# Reading a nanobody interface, one mutant at a time

The surface this nanobody covers combines two helices rich in charged side chains, a strand bearing tryptophans, and several neighboring loops. It belongs to a pyridoxamine 5'-phosphate oxidase N-terminal domain-containing protein from a Candidatus Bathyarchaeota archaeon.

Target sequence: MSFCVCTKMVKLDDKIREAFSSQRTIPMATVNKEGIPNVIYVGMWWWEDEETLCVINNYLRKTLKNIHDNGWASFVCWGKNGSFQIKCKAEDITEGPVYEKGHKIATDREKPFPGRSVIACKVVELYQGSGGEGAGDRIL

Starting nanobody: EVQLVESGGGLVQAGGSLRLSCVASGIDISIFSMAWYRQPPGNERDWVATIQQGGTFYADSVKGRFTVSRDNAKNTLYLQMNSLEPEDTATYYCWDQFNQIWGQGTLVTVSS

Computed backbone of the complex, before any changes:
């Protein structure tokens, strides 16, 4: 099934991507079709490029269902390297090079994780996080 | 057990170049997210550069002058530092994002 992307993607500067990467875990928010939110911490993720945040699906359940239903995900980071929020359109990847990278990260460990799929989250909006009068403002 | 060991630090004149190494054991750096940080004397540890599956990214202060790379056969992370400035004086650390492990650091001193 082809994925049609009609939403303009945004490219994140190195410093913004590192603000997320400097954290051990990041919160990931999704929503079901009734508008009820779900939030989890994700600990196995990486930047695939300037606009794509990839999350390894080891044990996702409600989050995975929400991604399949509407594809919306949001992430935040908070720390001395910066505070930002992104909103993303996400796709569940079960084969191909991105999947293989995520699967290897999950399984190439002393205590392996399943690495069932990779959620590829394309950034569509960037917001300023906490820290003053500009908190919540759209940056891109 | 994961271990990271930095080397290659030393005294260099402004405008010079230096290459730092970080030898890893207990992880396969070809698939793990790795970074360089630095701690200037009397200051906090600052991010310098990151290498991960999707490529490399750099702090604004070093972009164009520093290059992070890795040699998968040697399981070694590198930081090539060119056009060094006195403000680059710091202890440089390598860091593994997935395991949150630091090396012991290597001191770089850039003289005027």

All structures and outcomes here are computed predictions, plausible but untested by experiment. Numbering runs sequentially along each chain, without an antibody scheme. Each mutant is built from and compared with the incumbent, the best design so far. Substitutions are always in the binder, whose three recognition loops are CDR1, CDR2 and CDR3.

## 1. Gln53Ile and Phe57Glu

Q: The starting nanobody has no reliable placement on the target, so its contacts are unknown. What do Gln53Ile and Phe57Glu do in CDR2?

A: The modelled interaction gets weaker. This mutant cannot be placed reliably either, so no contact explains why.

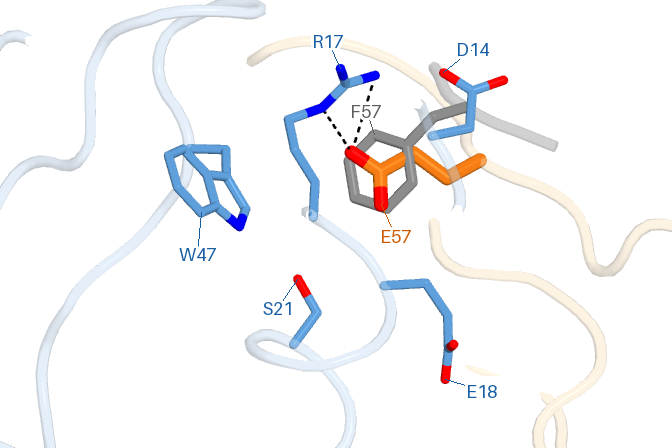
Phe57Glu near target Arg17, Glu18 and Trp47, with the old side chain gray, the new one orange and target residues blue. The close-ups each come from a single predicted structure, whose polar contacts are dashed; the discussion ignores those that don't recur across predictions.

## 2. Asp28Asn and Gly54Met

Q: What if Asp28Asn removes a charge from CDR1 while Gly54Met adds bulk to CDR2?

A: Predicted binding weakens. Losing glycine may restrict the loop, though no trustworthy pose supports that guess.

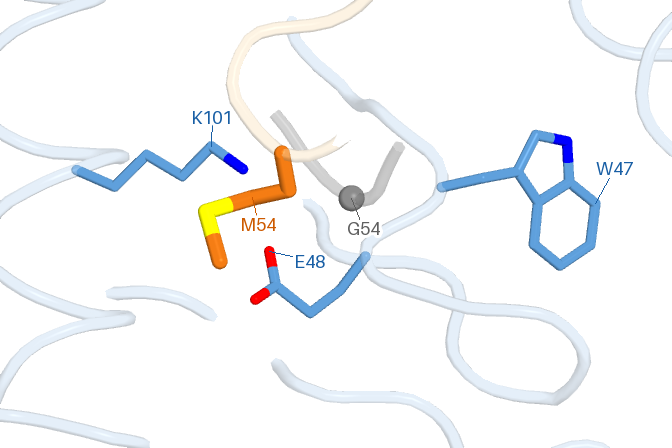
Gly54Met with target Trp47, Glu48 and Lys101.

## 3. Ile31Gln and Trp95Gly

Q: Ile31Gln makes CDR1 more polar, and Trp95Gly removes a large ring system from CDR3. What follows?

A: A weaker modelled interaction. Both shed hydrophobic surface, which may matter, but the placement stays uncertain.

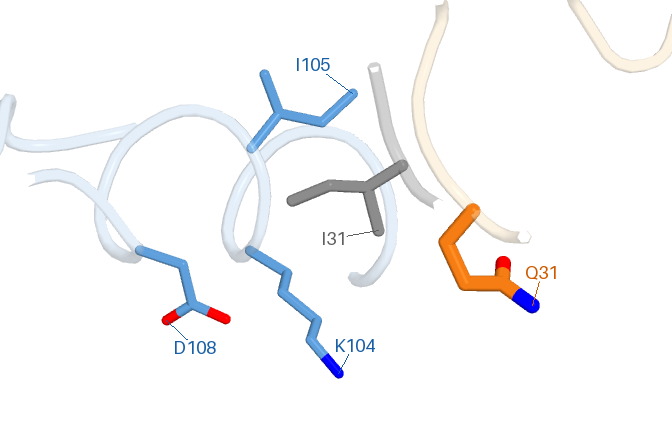
Ile31Gln with target Lys104, Ile105 and Asp108.

## 4. Phe57His and Gln100Leu

Q: How about a polar ring in CDR2, Phe57His, with Gln100Leu in CDR3?

A: The pair weakens the modelled interaction, with no dependable contacts to interpret.

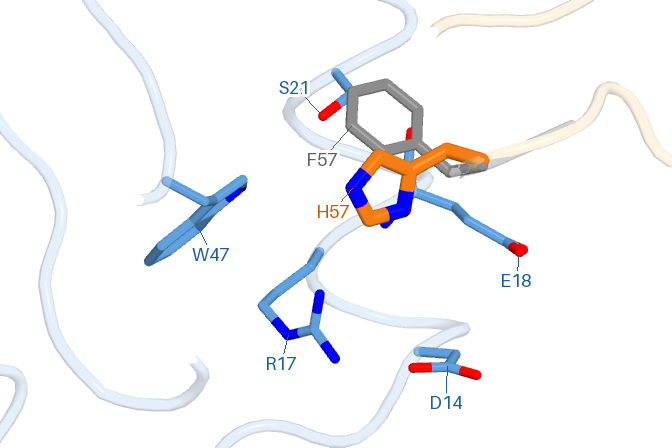
Phe57His near target Arg17, Glu18 and Trp47, with the old binder laid onto the new pose.

## 5. Phe57Gln and Tyr58Asn

Q: Phe57Gln and Tyr58Asn turn adjacent CDR2 aromatics into amides. Which way does the prediction move?

A: Toward a weaker interaction. Amides offer less packing surface, a tentative reason while the pose is unresolved.

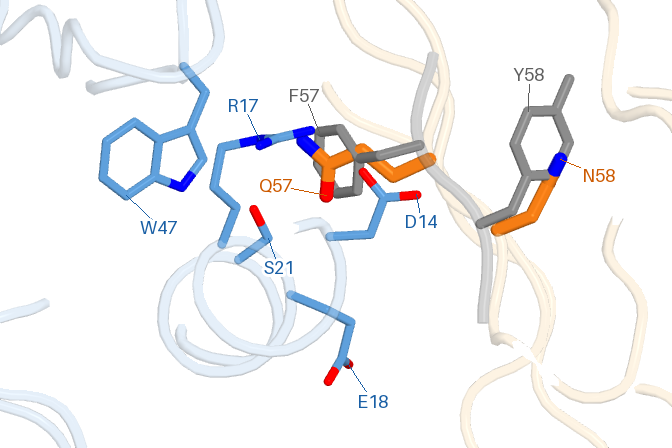
Phe57Gln and Tyr58Asn with target Asp14, Arg17 and Glu18.

## 6. Gly54His and Phe98Ile

Q: Gly54His adds a ring to CDR2, and Phe98Ile takes one from CDR3. What is the net effect?

A: The modelled interaction is about unchanged, and the incumbent stays. With no settled pose, two harmless substitutions are indistinguishable from two that cancel.

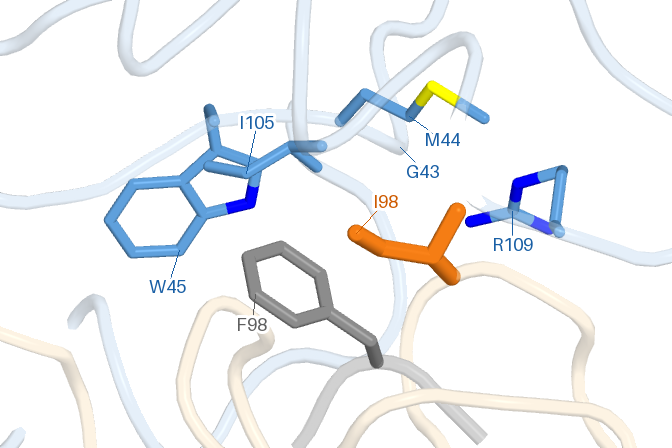
Phe98Ile with target Met44, Trp45 and Arg109.

## 7. Phe57Val and Asn99Val

Q: What happens with a small branched side chain in both CDR2 and CDR3, through Phe57Val and Asn99Val?

A: Computed binding is weaker, and the structure is too uncertain to say why.

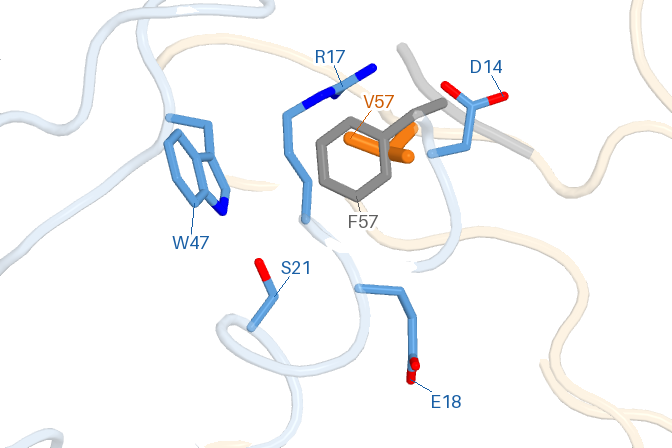
Phe57Val with target Arg17, Glu18 and Trp47.

## 8. Phe57Val and Phe98Ile

Q: And if Phe57Val is paired with Phe98Ile?

A: The modelled interaction weakens, still without a reliable pose. Since Phe98Ile also appears in the neutral sixth mutant, suspicion falls on Phe57Val.

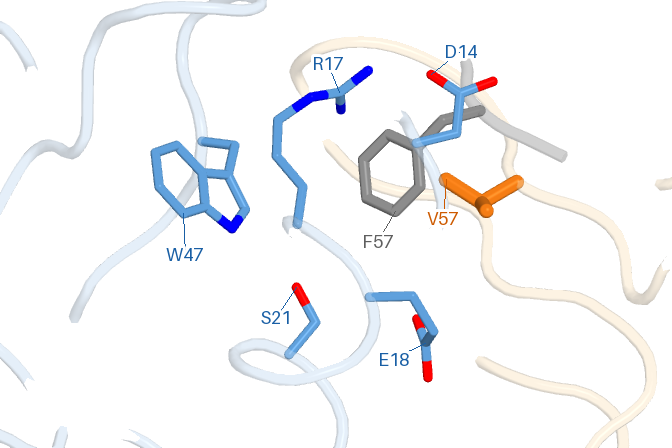
Phe57Val with target Asp14, Glu18 and Ser21.

## 9. Gly54Tyr and Phe57Ile

Q: Gly54Tyr and Phe57Ile shift aromatic bulk along CDR2. How does this mutant fare?

A: Its predicted interaction is weaker, and its contacts remain unknown.

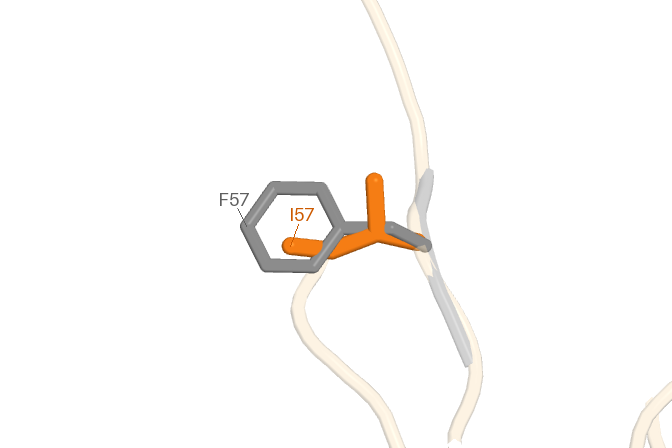
Phe57Ile, with the old binder laid onto the new pose and no target residue near enough to draw.

## 10. Phe57Glu and Gln97Ile

Q: What comes of combining an acid in CDR2, Phe57Glu, with a hydrophobic substitution in CDR3, Gln97Ile?

A: The modelled interaction gets weaker, for reasons the uncertain placement cannot reveal.

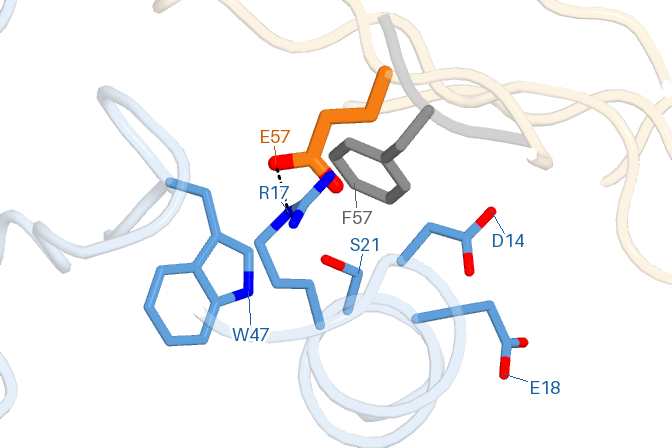
Phe57Glu with target Asp14, Arg17 and Glu18.

## 11. Gln53Ala and Tyr58Trp

Q: Gln53Ala shortens one CDR2 side chain, and Tyr58Trp enlarges another. What follows?

A: The modelled interaction gets far stronger, and this mutant becomes the incumbent. The binder now has a well-defined pose. Its Ala53 rests against target Trp46 and Lys101, with a backbone hydrogen bond to the lysine, while the backbone of its Trp58 bonds to target Asp14. A small residue at 53 may let the loop approach closely, but neither substitution is tested alone.

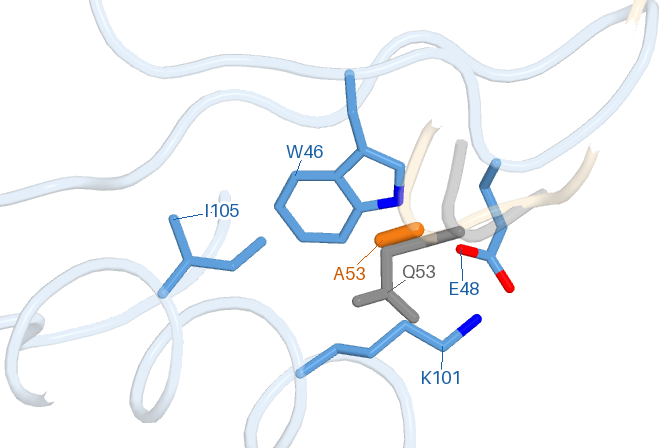
Gln53Ala with target Trp46, Glu48 and Lys101.

## 12. Asp28Pro and Ile31Leu

Q: In CDR1, Asp28 makes no lasting contact, while Ile31 lies against target Ile105 and Asp108. What do Asp28Pro and Ile31Leu do?

A: They strengthen the modelled interaction, and both are kept. Pro28 has no persistent contact either, and Leu31 only grazes target Ile105, Asp108 and Arg109, so contacts do not explain the gain. Proline may stiffen the loop in a useful shape.

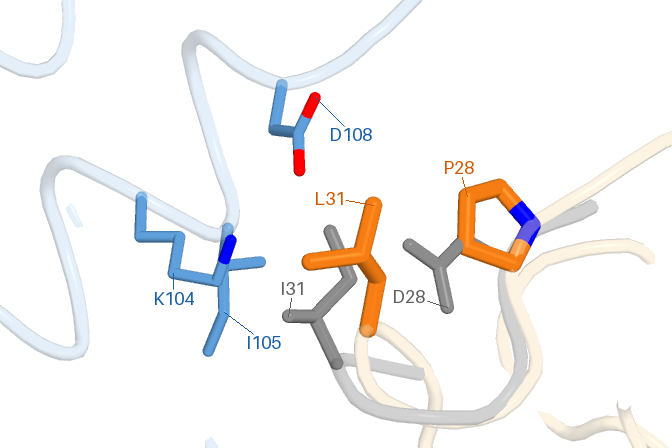
Ile31Leu and Asp28Pro with target Lys104, Ile105 and Asp108.

## 13. Ala53Pro and Phe57Gln

Q: Binder Ala53 touches target Trp46 and bonds to Lys101; binder Phe57 nestles among target Asp14, Arg17, Glu18 and Trp47. What about Ala53Pro with Phe57Gln?

A: Predicted binding is far weaker. Pro53 keeps target Trp46 but loses the backbone bond. Gln57 meets target Glu18 and hydrogen-bonds to Ser21, giving up the ring's other partners. That polar link probably cannot repay the lost packing and bonding.

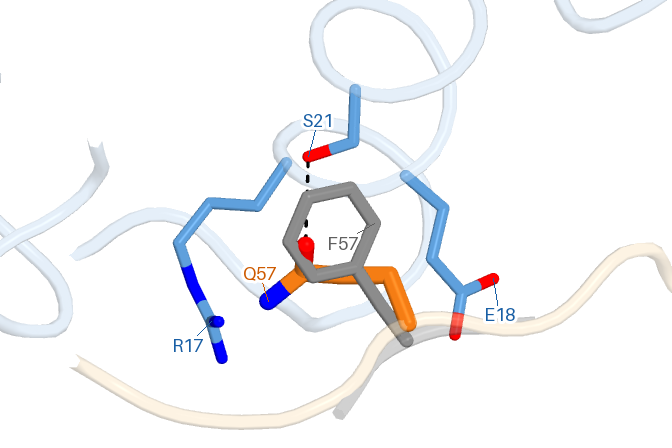
Phe57Gln near target Arg17, Glu18 and Ser21, with the old binder laid onto the new pose.

## 14. Leu31Tyr and Phe57Leu

Q: Binder Leu31 brushes target Ile105, Asp108 and Arg109, and binder Phe57 spans the target's Asp14 helix and Trp47. How do Leu31Tyr and Phe57Leu fare?

A: The modelled interaction weakens, although Tyr31 settles against target Lys104 and Ile105, and binder Pro28 reaches target Asp108. Leu57 holds the helix but loses target Trp47, suggesting that hydrophobicity without the ring's reach is insufficient.

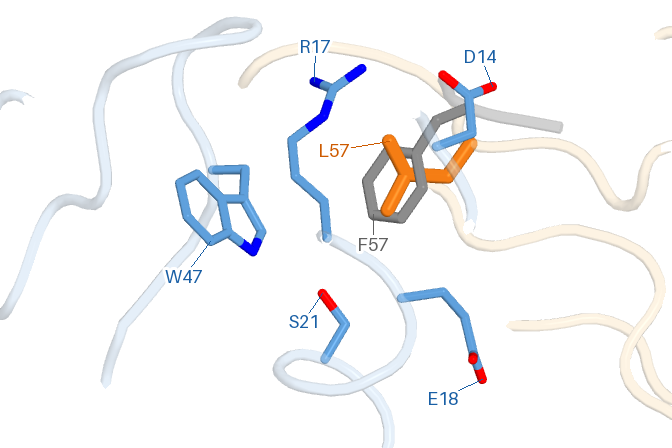
Phe57Leu with target Asp14, Arg17, Glu18 and Trp47.

## 15. Thr50Ser and Gln100Thr

Q: Thr50 in CDR2 skims target Glu18, and Gln100 in CDR3 leans on target Arg24. What if Thr50Ser and Gln100Thr trim both?

A: The result is a much weaker modelled interaction. Ser50 bonds to the backbone of target Ser21, and binder Asp46 gains a salt bridge with target Lys80. However, Thr100 leaves target Arg24, and binder Gln97 loses its bond to the backbone of target Gln23. Loosening CDR3 plausibly outweighs the gains.

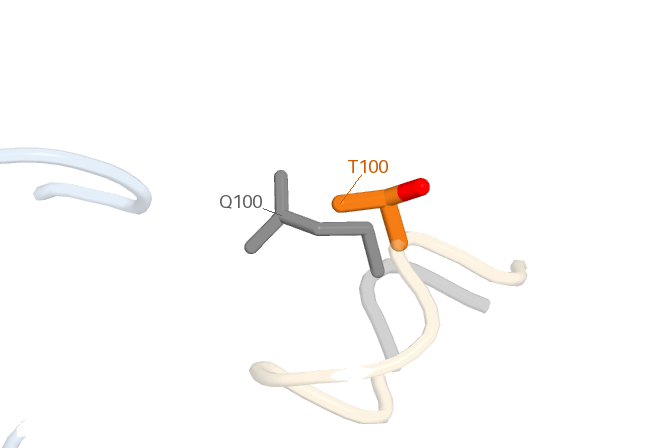
Gln100Thr, with the old binder laid onto the new pose and no target residue within drawing range.

## 16. Gln52Arg and Phe57Asn

Q: Gln52 in CDR2 touches target Trp46 and hydrogen-bonds to target Ser21 and the Trp47 backbone. Binder Phe57 bridges that strand and the Asp14 helix. What do Gln52Arg and Phe57Asn bring?

A: The modelled interaction gets far weaker, and the defined pose disappears. Both old residues link helix to strand, so replacing them together may remove the main anchor.

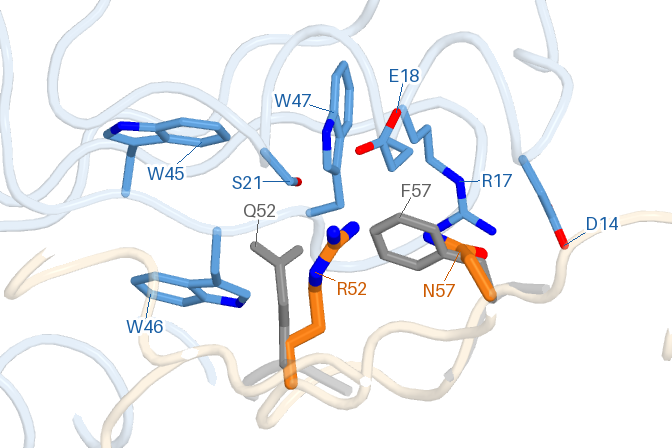
Gln52Arg and Phe57Asn near target Ser21, Trp46 and Trp47, with the mutant laid onto the earlier design's pose.

## 17. Phe32Ile and Ser33Thr

Q: In CDR1, Phe32 just reaches target Arg109, and Ser33 has no stable partner on the target. What do Phe32Ile and Ser33Thr change?

A: The modelled interaction gets stronger, making this the incumbent. Ile32 only grazes target Arg109, as Thr33 does target Trp45. Elsewhere, binder Leu31 gains packing against target Lys101 and Ile105, and binder Phe57 against target Ser21. The branched side chains may help indirectly by adjusting how the binder sits.

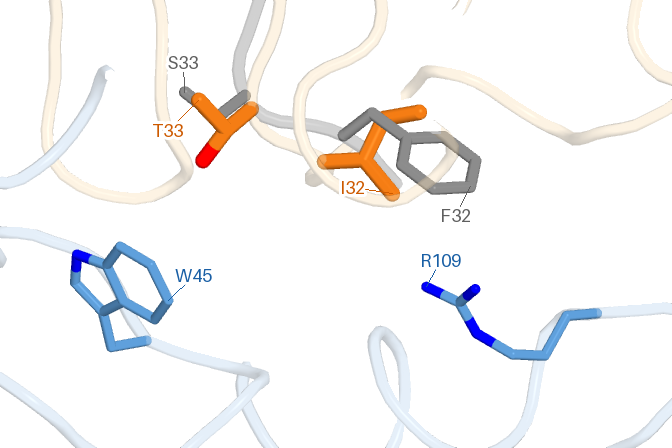
Phe32Ile and Ser33Thr with target Trp45 and Arg109.

## 18. Leu31Phe and Gln52Tyr

Q: Binder Leu31 lies along target Lys101, Lys104 and Ile105, while binder Gln52 engages target Ser21, Trp46 and Trp47. What happens with Leu31Phe and Gln52Tyr?

A: Predicted binding weakens sharply. Phe31 keeps the same partners, but Tyr52 trades its predecessor's hydrogen bonds for packing against target Trp47, Glu48 and Asp49. Binder Ala53 and Gln97 also lose their bonds, despite new packing by binder Ile32, Trp95 and Gln97. The bulky tyrosine may push the interface out of register.

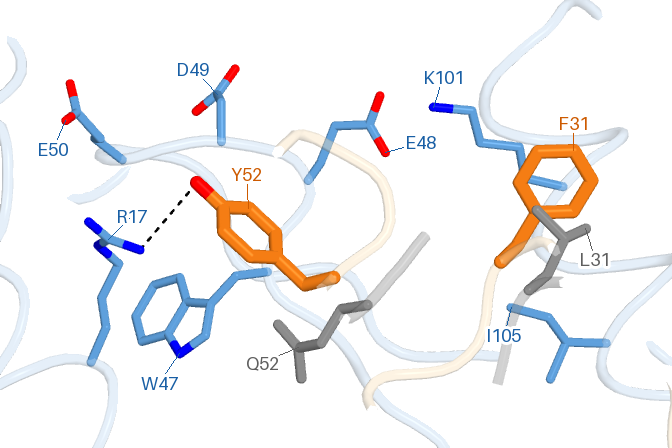
Gln52Tyr and Leu31Phe with target Trp47, Glu48, Lys101 and Ile105.

## What this target wants

The best design is mutant 17, carrying Asp28Pro, Ile31Leu, Phe32Ile, Ser33Thr, Gln53Ala and Tyr58Trp. Its modelled interaction is far stronger than the starting nanobody's, and its interface is confidently predicted.

Final sequence: EVQLVESGGGLVQAGGSLRLSCVASGIPISLITMAWYRQPPGNERDWVATIQAGGTFWADSVKGRFTVSRDNAKNTLYLQMNSLEPEDTATYYCWDQFNQIWGQGTLVTVSS

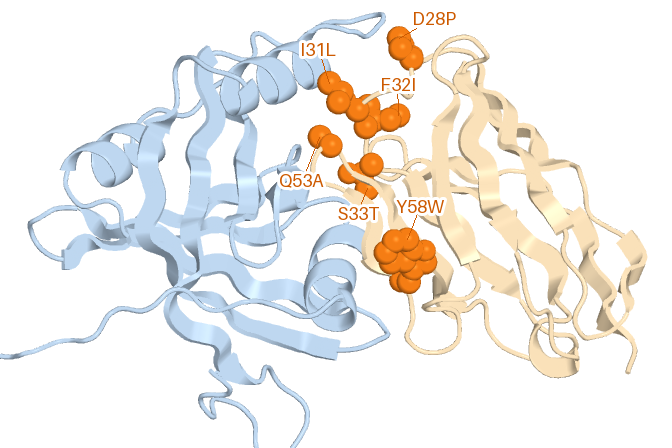
The final complex, with the target pale blue, the binder pale orange and side chains that differ from the start as orange spheres.

In CDR2, the predictions favor glutamine at 52 to hydrogen-bond across target Ser21 and Trp47, a small alanine at 53 against target Trp46, and phenylalanine at 57 spanning helix and strand. Tryptophan at 58 accompanies them, contacting the target through its backbone. In CDR1, they favor leucine at 31 along the target's Lys101 helix, with proline at 28 and branched residues at 32 and 33.

CDR3 supplies aromatics and amides. Trp95 covers target Ser22, Phe98 fits among target Arg24, Met44, Arg109 and Phe113, Gln97 bonds to the target backbone at Gln23 and Arg24, and Gln100 rests on that arginine. The framework adds complementary polar groups, pairing binder Tyr37, Glu44 and Lys63 with target Glu18, Lys80 and Asp14, respectively.

The predictions disfavor replacing binder Phe57, enlarging Gln52, putting proline at 53, or trimming Thr50 and Gln100 together. Because substitutions always come in pairs here, blame on any single position remains an inference. It is best supported at 57, where every mutant lacking phenylalanine has a weaker modelled interaction.